Client: The target is a Rap1a immunity protein domain-containing protein from a Burkholderiaceae bacterium.

Target sequence: MKKLTILALALACGSAFANPAGHRCMELGLYAQAAAWNRNSGNTPHIAYAALRGVPIGDYGPMDDPALKSLINEVYFSHALERTTPPQVFDAYFGVCTGRIKPMMPLK

Starting minibinder: MKILEALLELLLAKEIEREELEEGNIKIYIRRGKLDEDDDDEFYHVEVEVETPKGPVLLGAPVSFDMSDEEIREVVEEFEERIKEILNQ

Modelled complex:
């Protein structure tokens, strides 16, 4: 297994995920997985955005629009995520969010 | 570093879709991203891989097309500072 998950998440998870893992991190992972599924199905980033904006996946409401755009751009265009499956993308975002996986080193 | 000067020139010019740069232990991957053709939320995703005896260390940052030239220079300077820290370990 490539260590792709170390690289993924400067924007989506790179800040204050010191909070309890659980449910919120699962919803983040599910959004990321859905974005990756769209990418791997040949859908444009715009189609992925249109499919996911305003759509709650669970109890925390829909992802806010700037965060969703950043997530989709990261999933579609990050070199680290380029050859990943949707389940690998879920694991990367969930793992970084819960603290199981180190994020890509922040510049600051 | 010559590789970071090359990176800066590519980021300021905003002409490439995708590029890889390599110098010694450093590889840089640059990829343009946008939601659609008319979206002003364009970015370069910049990812830097530094090879060390303990394996690769990876840095990453987005560079928005809305950033000023000075803001872009600051991002490249931060990459340089971090690369030097990694190589001095």
């Amino acid at each position: 297994m490539k260590k792709l998950t170390i690289l993924a998440l400067a924007l989506a998870c790179g800040s204050a995920f010191a909070n309890p893992a659980g449910h919120r991190c699962m919803e983040l992972g599910l959004y990321a997985q859905a974005a990756a599924w769209n990418r791997n199905s040949g859908n444009t980033p715009h189609i992925a955005y249109a499919a996911l904006r305003g759509v709650p996946i669970g109890d925390y409401g829909p992802m806010d629009d700037p965060a969703l755009k950043s997530l989709i751009n990261e999933v579609y265009f990050s070199h680290a995520l380029e050859r990943t499956t949707p389940p690998q993308v879920f694991d990367a975002y969930f793992g970084v969010c819960t603290g199981r996986i180190k994020p890509m080193m922040p510049l600051k | 570093m010559k590789i970071l000067e090359a990176l800066l020139e590519l980021l300021l010019a905003k002409e490439i879709e995708r590029e890889e740069l390599e110098e010694g232990n450093i590889k840089i991957y640059i990829r343009r991203g946008k939601l659609d053709e008319d979206d002003d939320d364009e970015f370069y995703h910049v990812e830097v891989e530094v090879e060390t005896p303990k394996g690769p260390v990876l840095l990453g940052a987005p560079v928005s097309f809305d950033m000023s030239d000075e803001e872009i220079r600051e991002v490249v300077e931060e990459f340089e500072e971090r690369i030097k820290e990694i190589l001095n370990q």

Consultant: All structures and binding effects here are model predictions, so experiments might show something different.

Client: What does Tyr29→Trp + Glu47→Arg do to the binder?

Consultant: Binder Tyr29 rests against target His79, while binder Glu47 hydrogen-bonds to the target's Ser78 and the backbone of His79 and Ala80. The predicted effect is strongly negative, so the starting design remains the incumbent. No reliable binding arrangement emerges. Arginine probably cannot replace glutamate as a hydrogen-bond acceptor, though the larger tryptophan may also interfere.

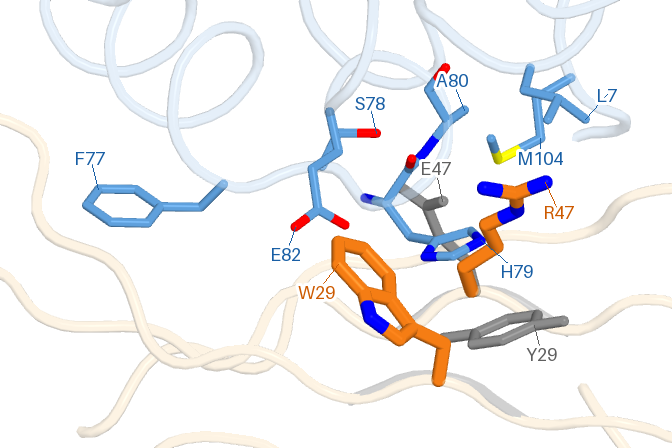
Glu47→Arg + Tyr29→Trp overlaid on the incumbent's pose, with old side chains gray, new ones orange, and target residues, including Ser78, His79 and Ala80, blue. The close-ups each come from a single predicted structure, whose polar contacts are dashed; a bond that most other predictions lack is treated as absent in the text.

Client: And Gly33→Trp + Arg82→Val?

Consultant: Binder Gly33 grazes target Phe77, and binder Arg82 hydrogen-bonds to the target's Pro106 backbone and lies against Leu107. This mutant is computed to be very unfavorable and cannot be placed with confidence. Tryptophan may not fit where glycine sits, and valine's side chain cannot donate a hydrogen bond.

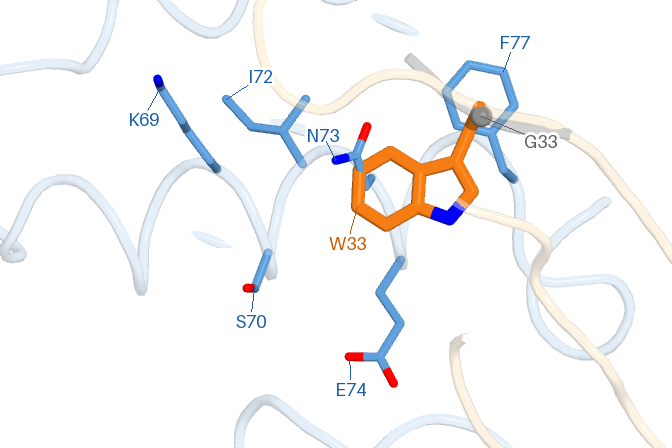
Gly33→Trp overlaid on the incumbent's pose, near target Asn73 and Phe77.

Client: What about Asp36→Glu + Glu47→Gln?

Consultant: Asp36, in a binder loop, hydrogen-bonds to target His46, and Glu47, on the binder's third strand, holds target Ser78 through Ala80. The predicted effect is strongly negative, leaving the binding mode uncertain. Glutamine keeps glutamate's shape, so the charge may matter, but the longer loop side chain could also be responsible.

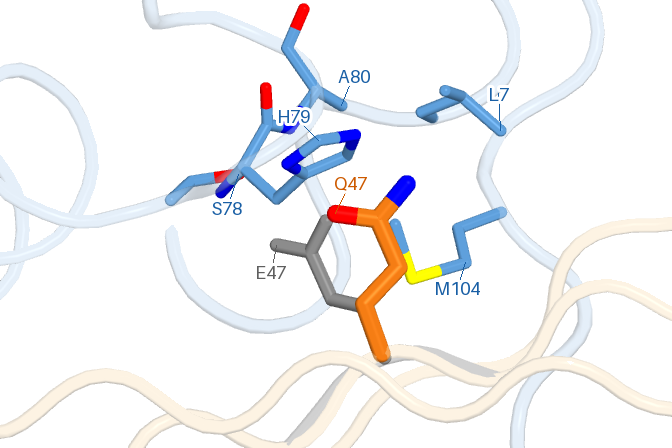
Glu47→Gln superimposed on the incumbent's pose, beside target Ser78, His79 and Ala80.

Client: How does Gly33→Ile + Asp36→Thr fare?

Consultant: The glycine, on the binder's second strand, skims target Phe77, and the aspartate bonds to target His46. The pair is computed to be highly unfavorable. There is no dependable complex to inspect, but both replacements branch close to the backbone and might strain the strand and adjoining loop.

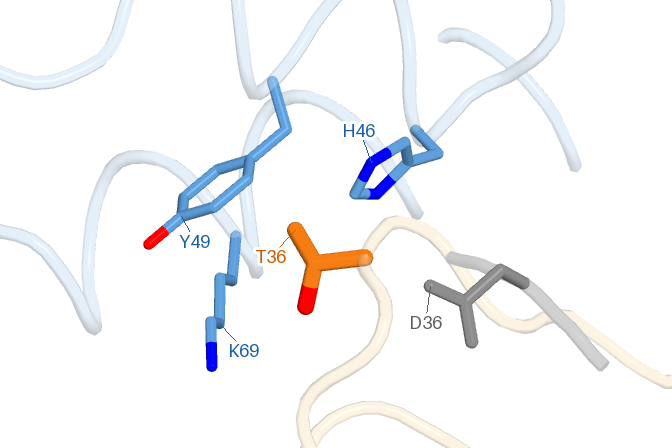
Asp36→Thr overlaid on the incumbent's pose, with target His46, Tyr49 and Lys69.

Client: What happens with Glu15→Asn + His45→Met?

Consultant: Binder Glu15 sits in a loop without lasting target contact, while His45, on the binder's third strand, leans on target Phe77. The predicted effect is strongly positive, and this mutant becomes the incumbent. Met45 keeps that contact and also reaches target Glu74, while Asn15 still has no regular partner. A flexible, nonpolar side chain plausibly fits better beside the aromatic ring, although neither swap is tested alone.

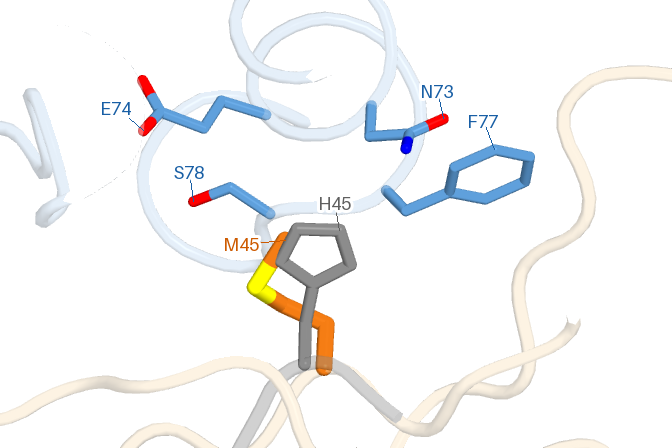
His45→Met with target Glu74 and Phe77.

Client: From there, what about Leu35→Tyr + Leu58→Ile?

Consultant: Binder Leu35 nestles among target Pro45, Tyr49, Lys69 and Ile72, and bonds backbone to backbone with target His46. Binder Leu58 touches target Ile6 and Met104 and makes a similar backbone bond with target Met105. The mutant is computed to be very unfavorable. The binder shifts, losing both backbone bonds and the bond from its Asp36 to target His46, although its Asp41 gains a salt bridge to target Lys69. Tyrosine may be too bulky, and isoleucine's branching may disturb the backbone pairing.

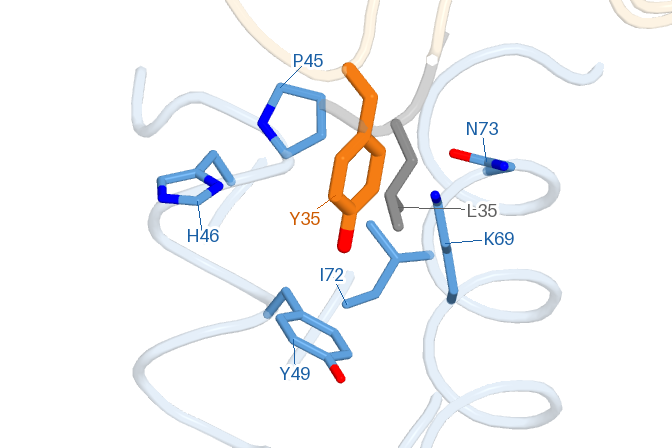
Leu35→Tyr among target Pro45, His46, Tyr49 and Lys69.

Client: And Leu35→Tyr + Glu78→Gln?

Consultant: The leucine occupies that same patch, and Glu78, on the binder's second helix, touches target Leu107. Here the predicted effect is negative. Gln78 keeps its contact, while Tyr35 trades target Ile72 for Asn73 and bonds to the target backbone at Lys69 instead of His46. Binder Asp41 again gains its salt bridge and Asp36 loses its hydrogen bond, suggesting that the ring rearranges the loop.

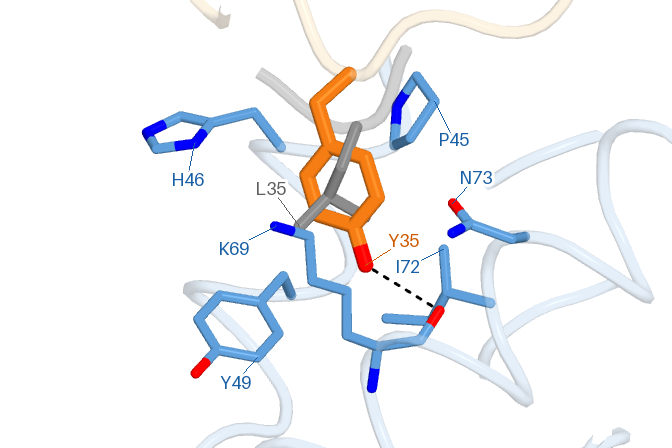
Leu35→Tyr with target Lys69, Ile72 and Asn73.

Client: What does Phe43→Val + Arg82→Lys do?

Consultant: Phe43, on the binder's third strand, covers target Asn73 and Phe77, and binder Arg82 bonds to the target's Pro106 backbone. The combination is computed to be unfavorable. Valine only brushes Asn73, lysine meets target Leu107 without making the hydrogen bond, and binder Leu35 loses target Ile72. Reduced coverage and lysine's shorter reach could both contribute.

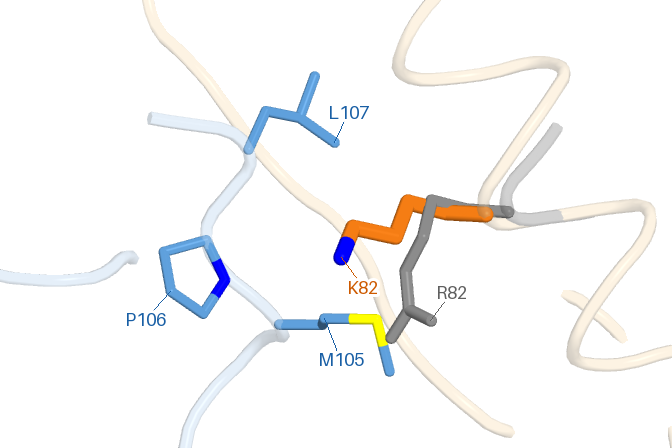
Arg82→Lys beside target Met105, Pro106 and Leu107.

Client: How about Arg32→Ile + Glu47→Ile?

Consultant: Binder Arg32 has only glancing contact with target Phe77, whereas binder Glu47 bonds to target Ser78 through Ala80. The predicted effect is strongly negative, with no trustworthy placement. Isoleucine's inability to make the glutamate's hydrogen bonds seems the likelier cause.

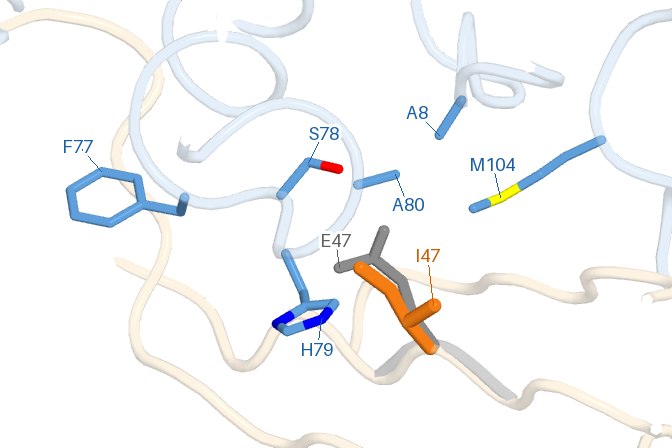
Glu47→Ile overlaid on the incumbent's pose, near target Ser78, His79 and Ala80.

Client: And Glu47→Ile + Leu58→Phe?

Consultant: Besides making their hydrogen bonds, both original binder residues touch target Met104. This pair is computed to be highly unfavorable, and where it would sit is unclear. The swap shared with the previous mutant again suggests that this polar site needs a polar partner.

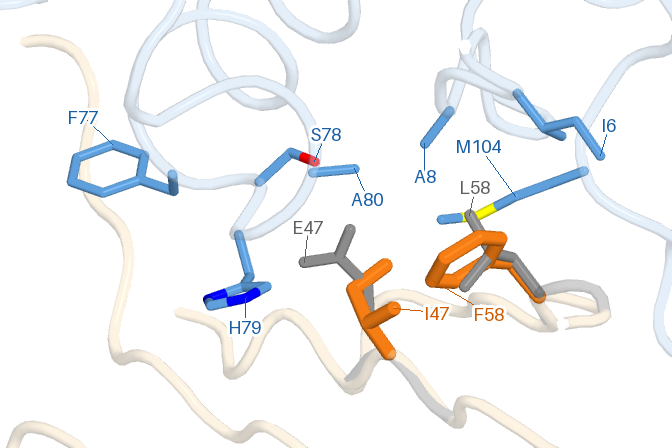
Glu47→Ile + Leu58→Phe superimposed on the incumbent's pose, with target Ile6, His79 and Met104.

Client: What comes of Glu47→Arg + Glu78→Met?

Consultant: The first glutamate engages target Ser78 through Ala80, and the second lies against target Leu107. A large negative effect is predicted, without a settled binding mode. Methionine should be compatible with a neighboring leucine, so I suspect the charge reversal.

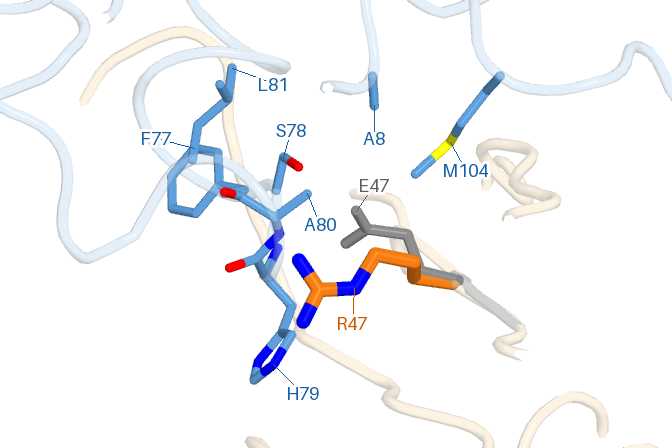
Glu47→Arg overlaid on the incumbent's pose, beside target Ser78, His79 and Ala80.

Client: What about Tyr29→Ser + Arg31→Gln?

Consultant: Both sit on the binder's second strand, where Tyr29 meets target His79, and Arg31 lies along target Phe77 and bonds to the target's Tyr76 backbone. The swaps are computed to be very unfavorable. No convincing complex results, perhaps because the shorter side chains cannot reach those partners.

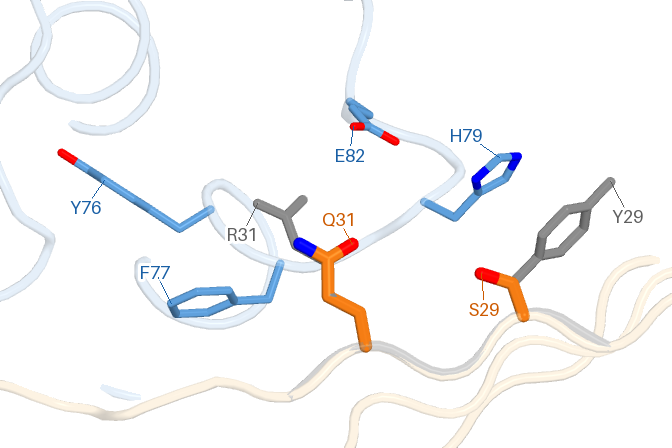
Tyr29→Ser + Arg31→Gln overlaid on the incumbent's pose, with target Tyr76, Phe77, His79 and Glu82.

Client: And Phe43→Leu + Glu47→Tyr?

Consultant: The phenylalanine contacts target Asn73 and Phe77, next to the stretch that the glutamate holds. The predicted effect is strongly negative, and the binder's position is unresolved. Tyrosine can hydrogen-bond, but its bulky, neutral ring is probably a poor substitute for a carboxylate, and leucine may cover less surface.

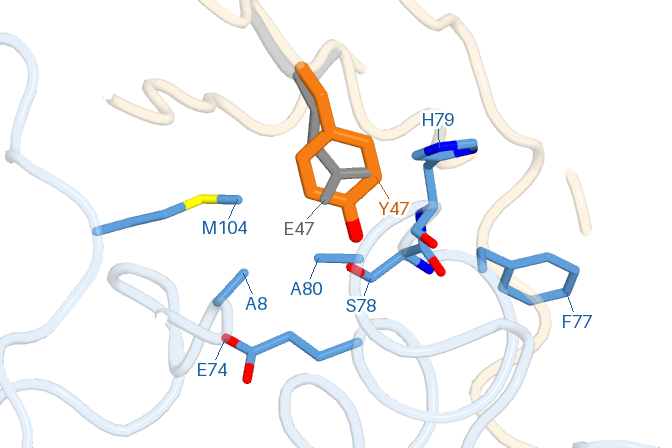
Glu47→Tyr superimposed on the incumbent's pose, near target Phe77, Ser78 and His79.

Client: How does Met45→Leu + Leu58→Phe do?

Consultant: Binder Met45 spans target Glu74 and Phe77, while Leu58, on the binder's fourth strand, pairs with the target's Met105 backbone. This mutant is computed to be highly unfavorable. The binder moves, with Leu45 keeping only Glu74 and Phe58 landing on target His79 and Ala80. Binder positions 31, 58 and 82 all lose their bonds to the target backbone. Branched leucine may fit less well than methionine, though either swap could drive the movement.

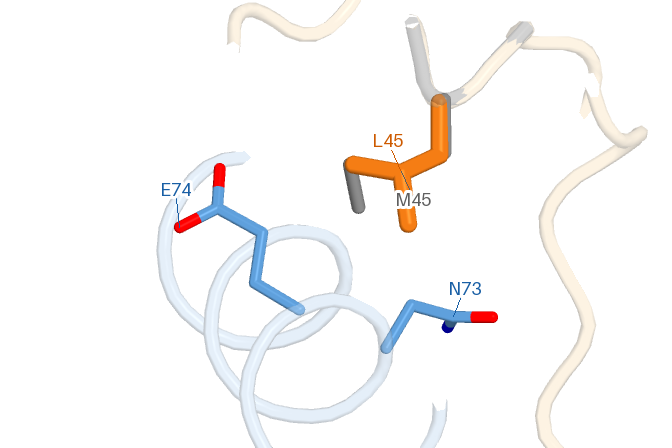
Met45→Leu near target Asn73 and Glu74, with the incumbent laid onto the mutant's pose.

Client: What about Tyr29→Asn + Ala61→Leu?

Consultant: The tyrosine contacts target His79, and the alanine, on the binder's fourth strand, sits against target Leu107. The predicted effect is large and negative, with no reliable placement. Losing the aromatic ring, crowding Leu107, or both might account for it.

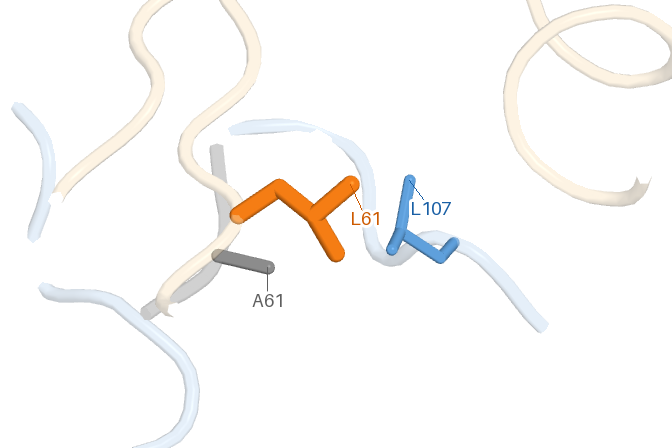
Ala61→Leu overlaid on the incumbent's pose, beside target Leu107.

Client: And Lys34→Ser + Glu78→Gln?

Consultant: Lys34, in a binder loop, lightly brushes target Pro45 and Phe77, and binder Glu78 touches target Leu107. The pair is computed to be favorable, so both swaps join the incumbent. Ser34 makes the same faint contacts and also grazes target Asn73, while Gln78 stays on Leu107. These small differences do not explain the gain.

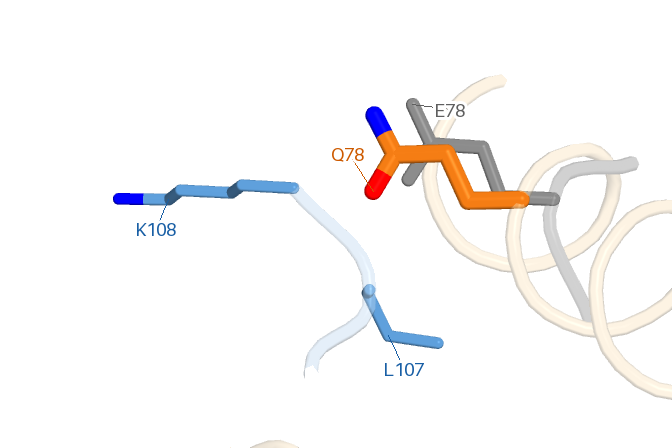
Glu78→Gln with target Leu107 and Lys108.

Client: Where does Met45→Leu + Arg82→Lys lead?

Consultant: Binder Met45 lies across target Glu74 and Phe77, and binder Arg82 bonds to the target's Pro106 backbone while resting on Leu107. This mutant is computed to be very unfavorable. The binder shifts, with its Leu45 trading target Glu74 for Ser78 and its Lys82 merely skimming target Met105 and Pro106. Binder Asp36 and Val57 also lose their packing against target His46 and Met105, respectively. Both mutants with Leu45 change pose, and both with Lys82 lack the Pro106 bond, so each swap may carry a cost.

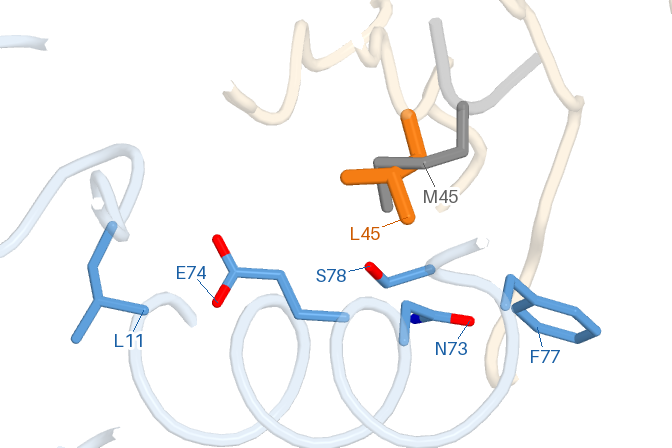
Met45→Leu with target Glu74, Phe77 and Ser78.

Client: What happens with Leu58→Phe + Gln78→Glu?

Consultant: Binder Leu58 touches target Met104 and pairs with the target's Met105 backbone, and binder Gln78 meets target Leu107. The predicted effect is roughly neutral, so the incumbent stays. All those contacts persist. Unless the swaps offset each other, phenylalanine seems tolerable here, which points toward its partner swaps in the earlier mutants.

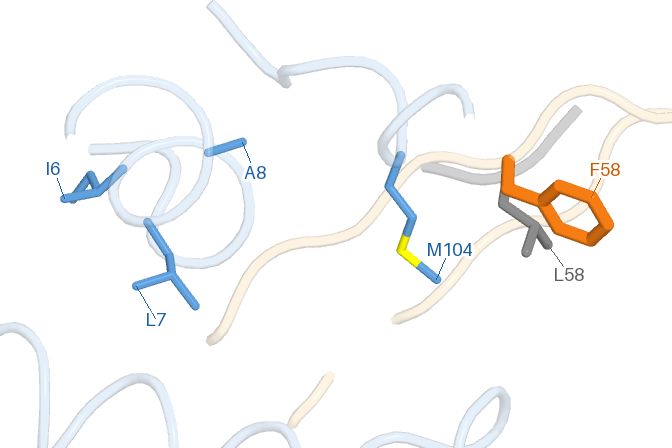
Leu58→Phe near target Ile6 and Met104.

Client: Which design comes out best overall?

Consultant: It is the one carrying Glu15→Asn + Lys34→Ser + His45→Met + Glu78→Gln. It is computed to be far more favorable than the start, and its interface is predicted with confidence.

Final minibinder: MKILEALLELLLAKNIEREELEEGNIKIYIRRGSLDEDDDDEFYMVEVEVETPKGPVLLGAPVSFDMSDEEIREVVEQFEERIKEILNQ

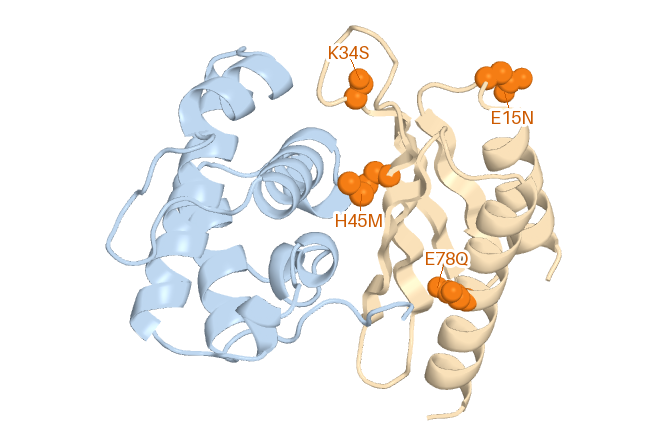
The whole final complex, with the target pale blue, the binder pale orange, and the side chains that differ from the start shown as orange spheres.

Client: So what does this target want from a binder?

Consultant: The predictions favor glutamate at binder position 47, hydrogen-bonded to target Ser78 and the backbone of His79 and Ala80. Around target Phe77, they favor a flexible, nonpolar methionine at binder position 45, an aromatic ring at 43 and arginine at 31. Nearby, binder Tyr29 covers target His79, and binder Arg18 and Arg31 form salt bridges with target Glu82.

Two further patches complete the modelled interface. In one, binder Leu35 fits among target Pro45, Tyr49, Lys69 and Ile72, with binder Asp36 against target His46. In the other, binder position 58 pairs with the target's Met105 backbone, binder Arg82 bonds to the target's Pro106 backbone, and mostly nonpolar side chains surround target Met105 and Leu107.

Because the swaps come in pairs, each preference is an inference. Still, the predictions weigh most consistently against replacing binder Glu47. They also discourage extra bulk at binder positions 33, 35 and 61, smaller side chains at 29, 31 and 43, leucine at 45, isoleucine at 58, and lysine or valine at 82.